Reading a nanobody interface with an FHA domain-containing protein

The target, an FHA domain-containing protein from the BOP clade (possibly just one domain of it): HGHPHTMLCGMVMCQYSQIGLEPLYVHRMSHYLFGRERRIADIPTDHPSCSKQHAVLQYRLVEKEQPDGMMSKQVRPYLMDLGSTNGTFINEDRIESHRYYELFERDNIKFGNSSREYVLLHENSTD

The starting nanobody (VHH): QVQLVESGGGLVQPRGSLRLSCAASGFTISDYLISWYRQAPGKEREMVSTILIFKDIINYSDSVKGRFTISRDNAKNTVYLHMNSLKPEDTAVYYCNAESPDLSPWGQGTQVTVSS

Folding the sequences together gives this model.
Amino acid sequence: HGHPHTMLCGMVMCQYSQIGLEPLYVHRMSHYLFGRERRIADIPTDHPSCSKQHAVLQYRLVEKEQPDGMMSKQVRPYLMDLGSTNGTFINEDRIESHRYYELFERDNIKFGNSSREYVLLHENSTD
Amino acid sequence: QVQLVESGGGLVQPRGSLRLSCAASGFTISDYLISWYRQAPGKEREMVSTILIFKDIINYSDSVKGRFTISRDNAKNTVYLHMNSLKPEDTAVYYCNAESPDLSPWGQGTQVTVSS
């Protein structure tokens, strides 16, 4: 009881024009700014311990090696801390600023000293 | 084919100014975090300034705040570091970097020497 969770809606497939909590389609880089400054943040963090421009979620096209040794291109979500004062945490581990960290389904994300948790989920979990 | 080339370094007197350039080819800087780092002899490479171009979010290390300014020209695919009030402690090889999940290219560096 009393667990203030806010879910992040992550998507493998999406429409280009969606920003924020909406699904995003894979052939373009798309990004969401987390921060305390509501005028510029795509996702307001609503906690005074968070920086005005705290972290960015960005989808990027990357090459991944498959089990058969072949390379494929995939659109994957990444999180980058933008030099925040109180840090960004993935699964309780503080991440290094100005570095991309790949996110996986069910990763837990926290900003600063806020107890609010963001959980990355696949929007459509049916195959 | 993906490349960053730094230029603009040189010898300068204390309290002088220089402008460094980081020209990118093979990719478009507008989608990247572009950073300036420096490495003085016998020291580890340290961050100087960053710009997240698609959000215009800029950061500086404490040692250069108020003296250095990072800027960009998307049409020229180039990032600049404007260095003012230079000190002997700013003597270093300056590098630019583009942060990417797969490949984070570095330039070859440009020497800045501030002689006392």

All structures and outcomes here come from computed predictions of the complex, not from measurement. Numbering is sequential along each chain and follows no antibody scheme.

The site spans target strands carrying H31, L33, V56, Q58, R60, V62, Y78 and M80, and loops carrying D42, Q53, L82, H98, R99 and Y100. All three CDR loops of the binder touch it. Each mutant is made from, and compared with, the current lead, initially the starting nanobody.

Q: What does E to R at position 99, in CDR3, do?

A: The mutant ranks far lower. Binder E99 lies against target M80, R99 and Y100, forming a salt bridge with R99 and a hydrogen bond to the Y100 backbone. Losing these may be costly in this sequence, but the arginine cannot be placed reliably.

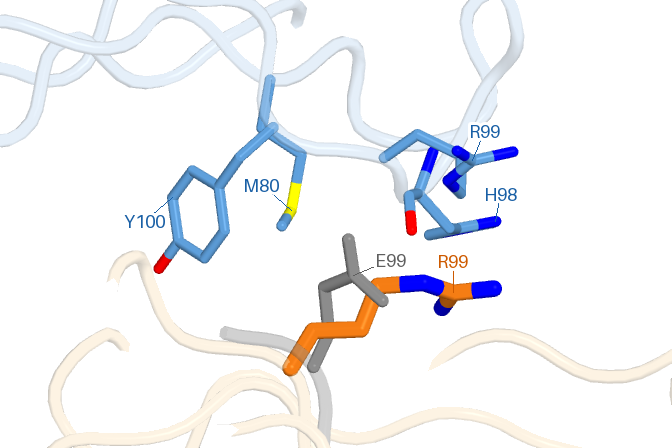
E to R at position 99, overlaid on the earlier pose near target M80, H98, R99 and Y100, with the old side chain gray, the new orange and target residues blue. In every panel, a dashed line is a polar contact in that particular model; some don't hold up in repeat predictions, and the text doesn't count them.

Q: How about L to D at position 33, in CDR1, with F to Y at position 54, in CDR2?

A: This pair ranks lower. Binder L33 rests on target M80 and H98, and binder F54 on target H31, V56 and Q58. The new contacts are uncertain. Added polarity may suit these partly hydrophobic patches poorly, though neither mutation can be singled out.

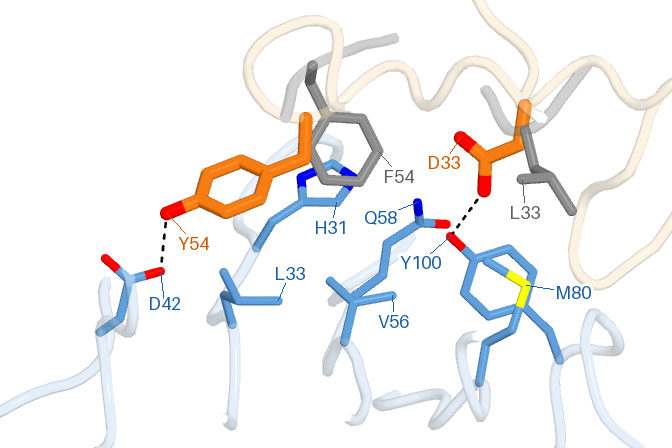
L to D at position 33 and F to Y at position 54, near target H31, V56, Q58 and M80.

Q: What follows from I to L at position 57, in CDR2, and D to H at position 102, in CDR3?

A: The ranking is lower. Binder I57 touches target L33 and Q53, while binder D102 meets target V62. One mutation moves a side-chain branch and the other removes a negative charge, but with no dependable pose the cause stays open.

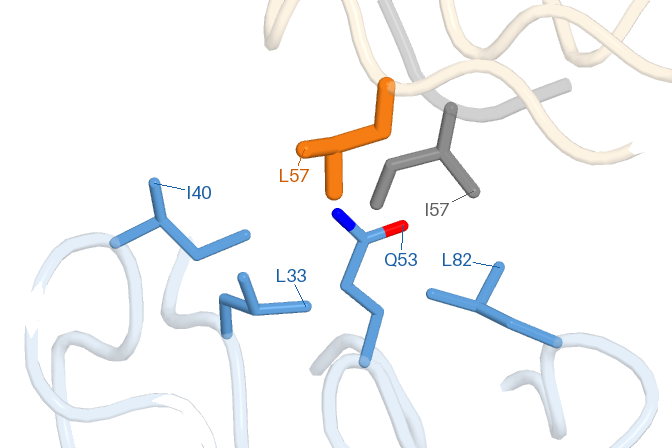
I to L at position 57, beside target L33, I40, Q53 and L82.

Q: Where does L to K at position 52, in CDR2, rank?

A: Far lower. Binder L52 sits against target V56 and L82, both hydrophobic. The lysine's placement is unresolved, but burying its charge there would probably be unfavorable.

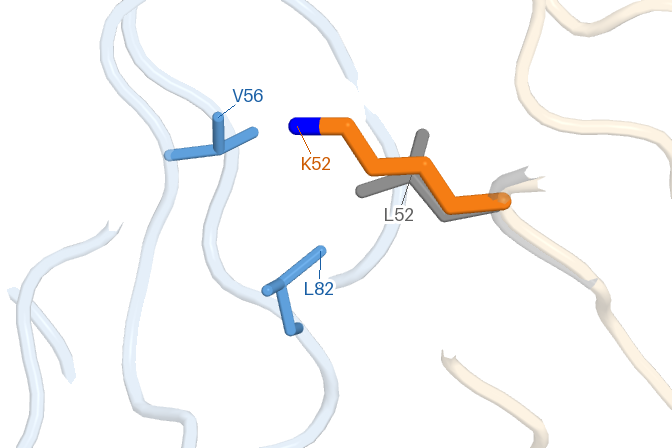
L to K at position 52, overlaid on the earlier pose beside target V56 and L82.

Q: What happens with F to E at position 54 and D to P at position 102?

A: The design ranks far lower, and its binding geometry is uncertain. An acid replaces the ring that meets target H31, V56 and Q58, while proline restricts the CDR3 backbone near target V62. Either could disturb the fit.

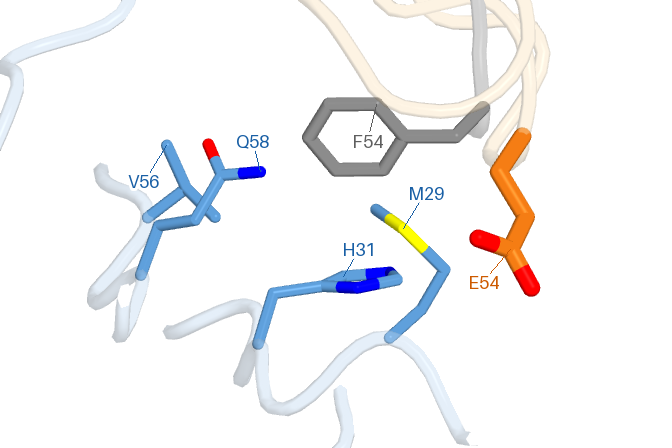
F to E at position 54, near target M29, H31, V56 and Q58.

Q: How do D to Y at position 31, in CDR1, and I to Y at position 57 fare?

A: They rank about level with the current lead, which stays. Binder position 31 keeps its hydrogen bonds to target Q58 and R60, which use its backbone. Binder Y57 leaves target L33, keeps Q53, and adds packing and hydrogen bonds at H98 and L82. However, binder L52 loses its packing and binder E99 its bond to the target Y100 backbone, so gains and losses may cancel.

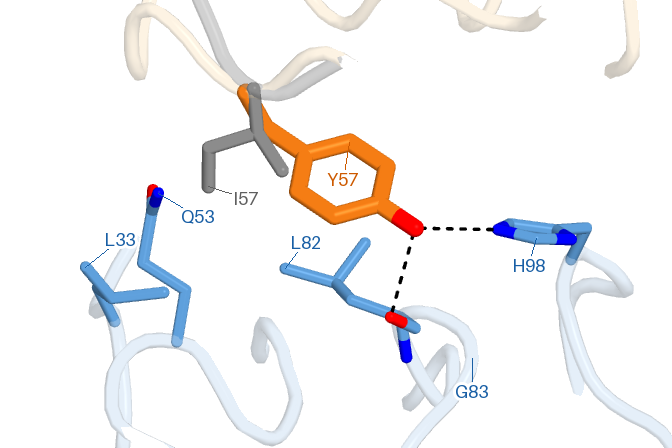
I to Y at position 57, among target L33, Q53, L82 and H98.

Q: What is the effect of K to Y at position 55, in CDR2, with L to R at position 103, in CDR3?

A: The mutant ranks higher and becomes the current lead, carrying both mutations forward. Binder K55 touches target H31 and forms a salt bridge with D42. Tyrosine instead lies against target H31 and L33, hydrogen bonding to their backbones and to D42. Binder F54 loses target V56 and Q58, and binder E99 its bond to the target Y100 backbone. Neither residue at position 103 makes a consistent contact, so Y55 seems the likelier contributor, although it is not tested alone.

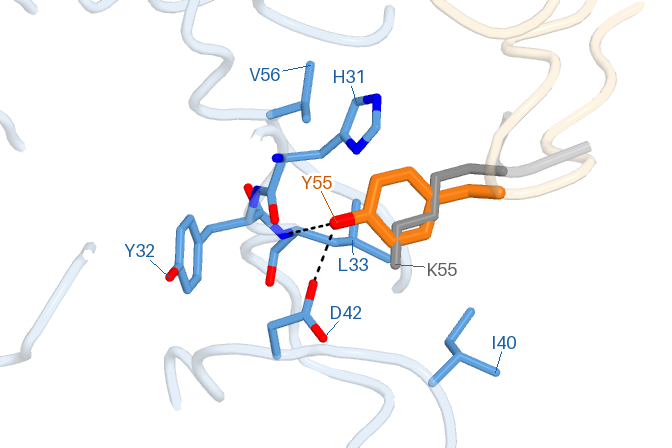
K to Y at position 55, beside target H31, Y32, L33 and D42.

Q: What about E to K at position 99 with P to T at position 101, in CDR3?

A: Together they rank far lower. Binder E99 contacts target M80, H98, R99 and Y100, and binder P101 nestles among target R60, V62, Y78 and Y100. The mutant has no trustworthy pose. Losing the salt bridge, proline's rigid ring or both may matter.

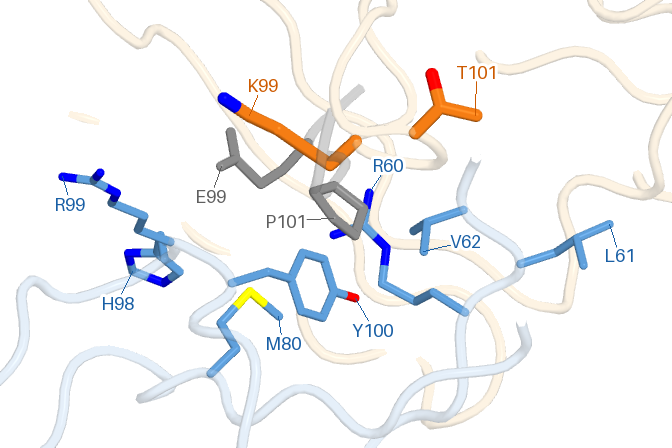
E to K at position 99 and P to T at position 101, near target R60, V62, R99 and Y100.

Q: How does S to I at position 100, with P to I at position 101, compare?

A: It ranks lower. Binder S100 only grazes target R60 and Y100, and isoleucine there finds no lasting contact. Binder I101 keeps target R60, Y78 and Y100 but loses V62. Binder Y55 gains target V56, while binder E99 loses target M80. The bulkier loop may fit less snugly.

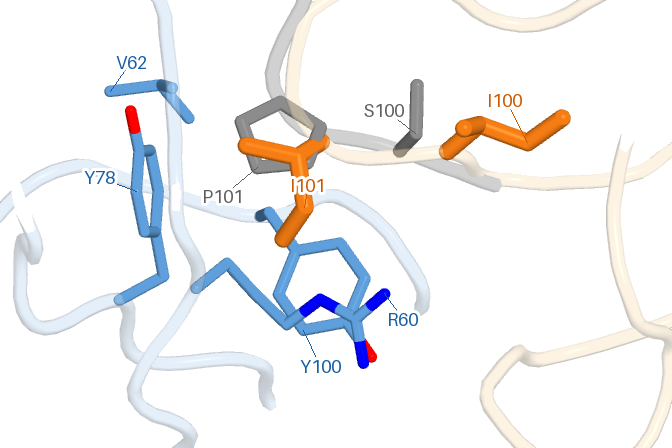
S to I at position 100 and P to I at position 101, near target R60, V62, Y78 and Y100.

Q: What does Y to W at position 55 do?

A: Tryptophan ranks lower. It covers target H31, Y32, L33 and V56 but makes none of tyrosine's hydrogen bonds. This suggests that polar bonding matters more here than a larger ring.

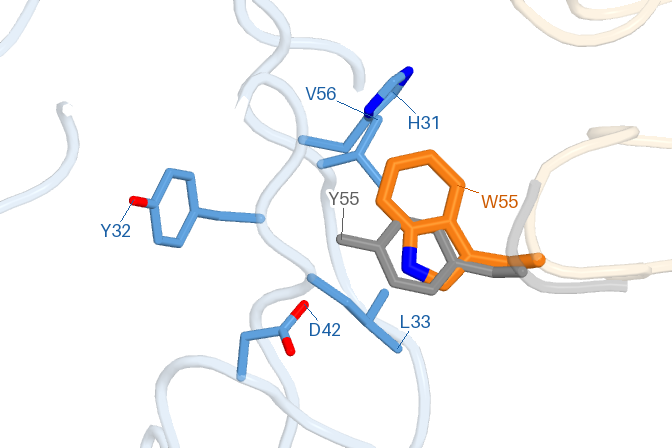
Y to W at position 55, beside target H31, Y32, L33, D42 and V56.

Q: And L to S at position 33?

A: This single mutation ranks far lower. Small, polar serine probably cannot replace leucine's packing against target M80 and H98, though its own contacts cannot be read with confidence.

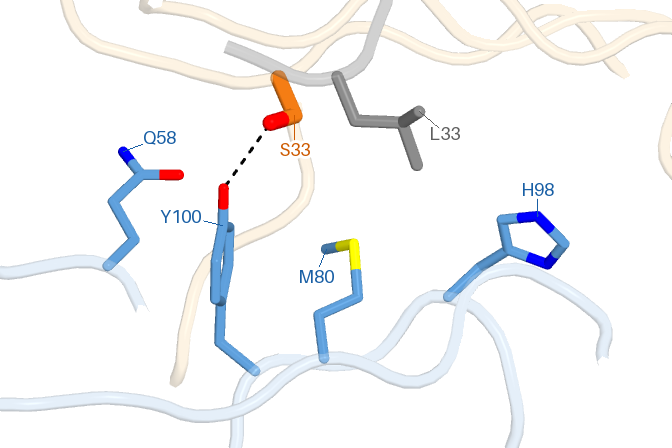
L to S at position 33, near target Q58, M80, H98 and Y100.

Q: How do L to I at position 33 and P to L at position 101 fare?

A: They rank far lower, with no reliable placement. Both positions stay nonpolar, so shape may matter at target M80 and H98, or proline's fit among target R60, V62, Y78 and Y100. The two effects cannot be separated.

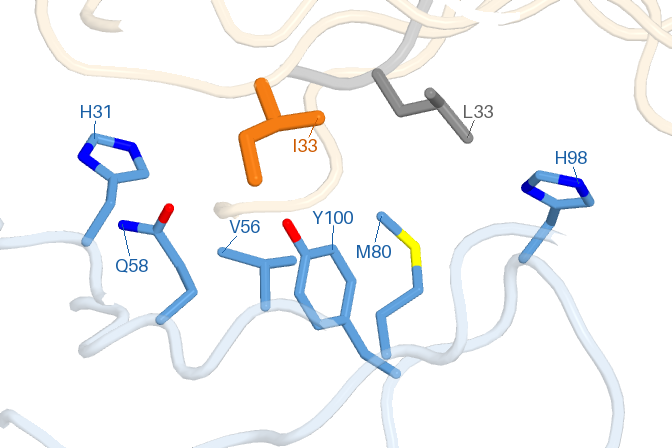
L to I at position 33, near target V56, Q58, M80 and H98.

Q: What does E to R at position 99 do in the current lead?

A: It ranks higher, and this mutant becomes the current lead. Binder position 99 gives up target M80 and the salt bridge to target R99, keeps target Y100, and hydrogen bonds to the target H98 backbone. Target R60 gains a hydrogen bond from binder S100 and packing from binder D102, while losing packing from binder Y32. Binder Y55 also reaches target V56. A resettled CDR3 may explain the gain. The same mutation ranks far lower in the starting nanobody, so its effect appears to depend on binder Y55, R103 or both, for reasons the contacts do not reveal.

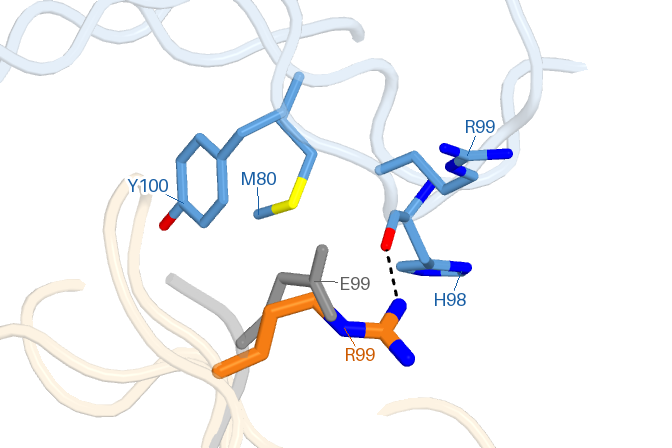
E to R at position 99, beside target M80, H98, R99 and Y100.

Q: What follows from Y to Q at position 32, in CDR1, and R to Y at position 99?

A: A far lower ranking. Binder Y32 hydrogen bonds to target R60, and binder R99 to the target H98 backbone. Either bond may be lost, but the modelled complex is too uncertain to tell.

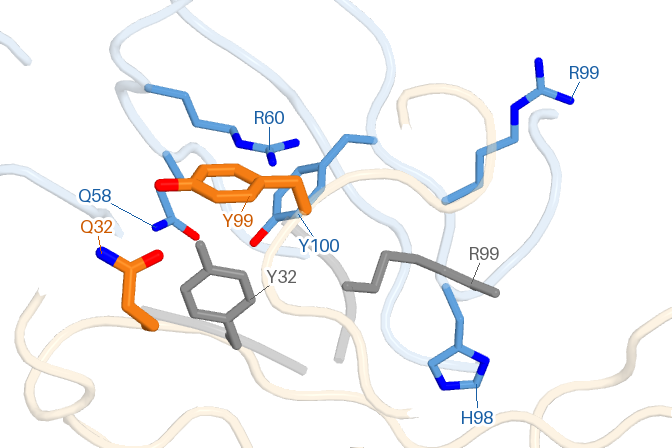
Y to Q at position 32 and R to Y at position 99, near target R60, H98 and Y100.

Q: Where do F to A at position 54 and S to R at position 100 rank?

A: Far lower, and the new contacts are unresolved. Alanine removes the ring touching target H31, while arginine puts a long, positive side chain where serine bonds to the positive target R60. Either is a plausible cause.

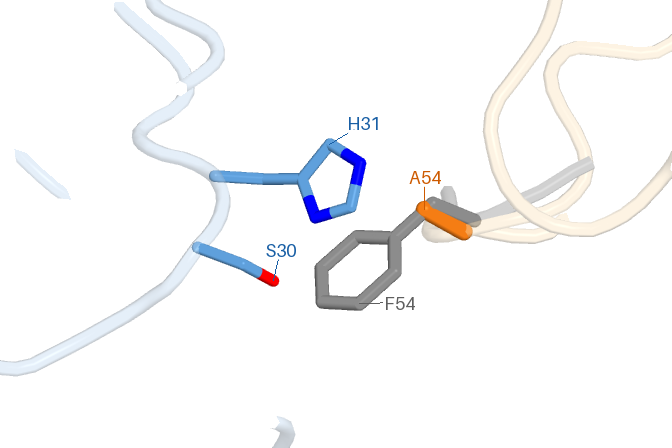
F to A at position 54, beside target S30 and H31.

The best design combines K to Y at position 55, E to R at position 99 and L to R at position 103. It ranks far higher than the start, and its predicted interface is moderately confident.

Its sequence: QVQLVESGGGLVQPRGSLRLSCAASGFTISDYLISWYRQAPGKEREMVSTILIFYDIINYSDSVKGRFTISRDNAKNTVYLHMNSLKPEDTAVYYCNARSPDRSPWGQGTQVTVSS

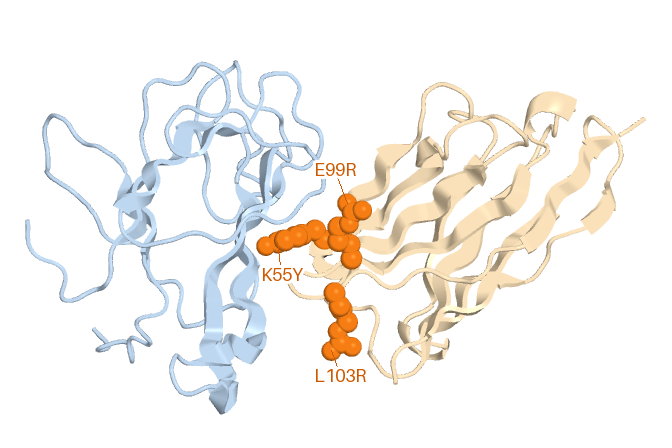
The final complex, with the target pale blue, the binder pale orange and side chains that differ from the start as orange spheres.

Against this target, the predictions favor hydrophobic packing supported by specific hydrogen bonds. Binder L33 suits target M80 and H98, and binder L52 suits target V56 and L82. Position 55 favors tyrosine, which both packs and bonds along target residues 31 to 33 and reaches D42. Arginine at binder position 99 is favored with Y55 and R103 present, although R103 ends up near the like charge of target R60.

Binder Y32, S100, P101 and D102 gather around target R60, while binder F54 and I57 add packing in CDR2. Paired mutations tentatively support keeping a ring at 54, a small polar residue at 100 and proline at 101. The predictions disfavor small polar or charged replacements for the two leucines, trading the hydrogen bonds of Y55 for bulk, and assuming that a mutation at position 99 behaves alike in every background.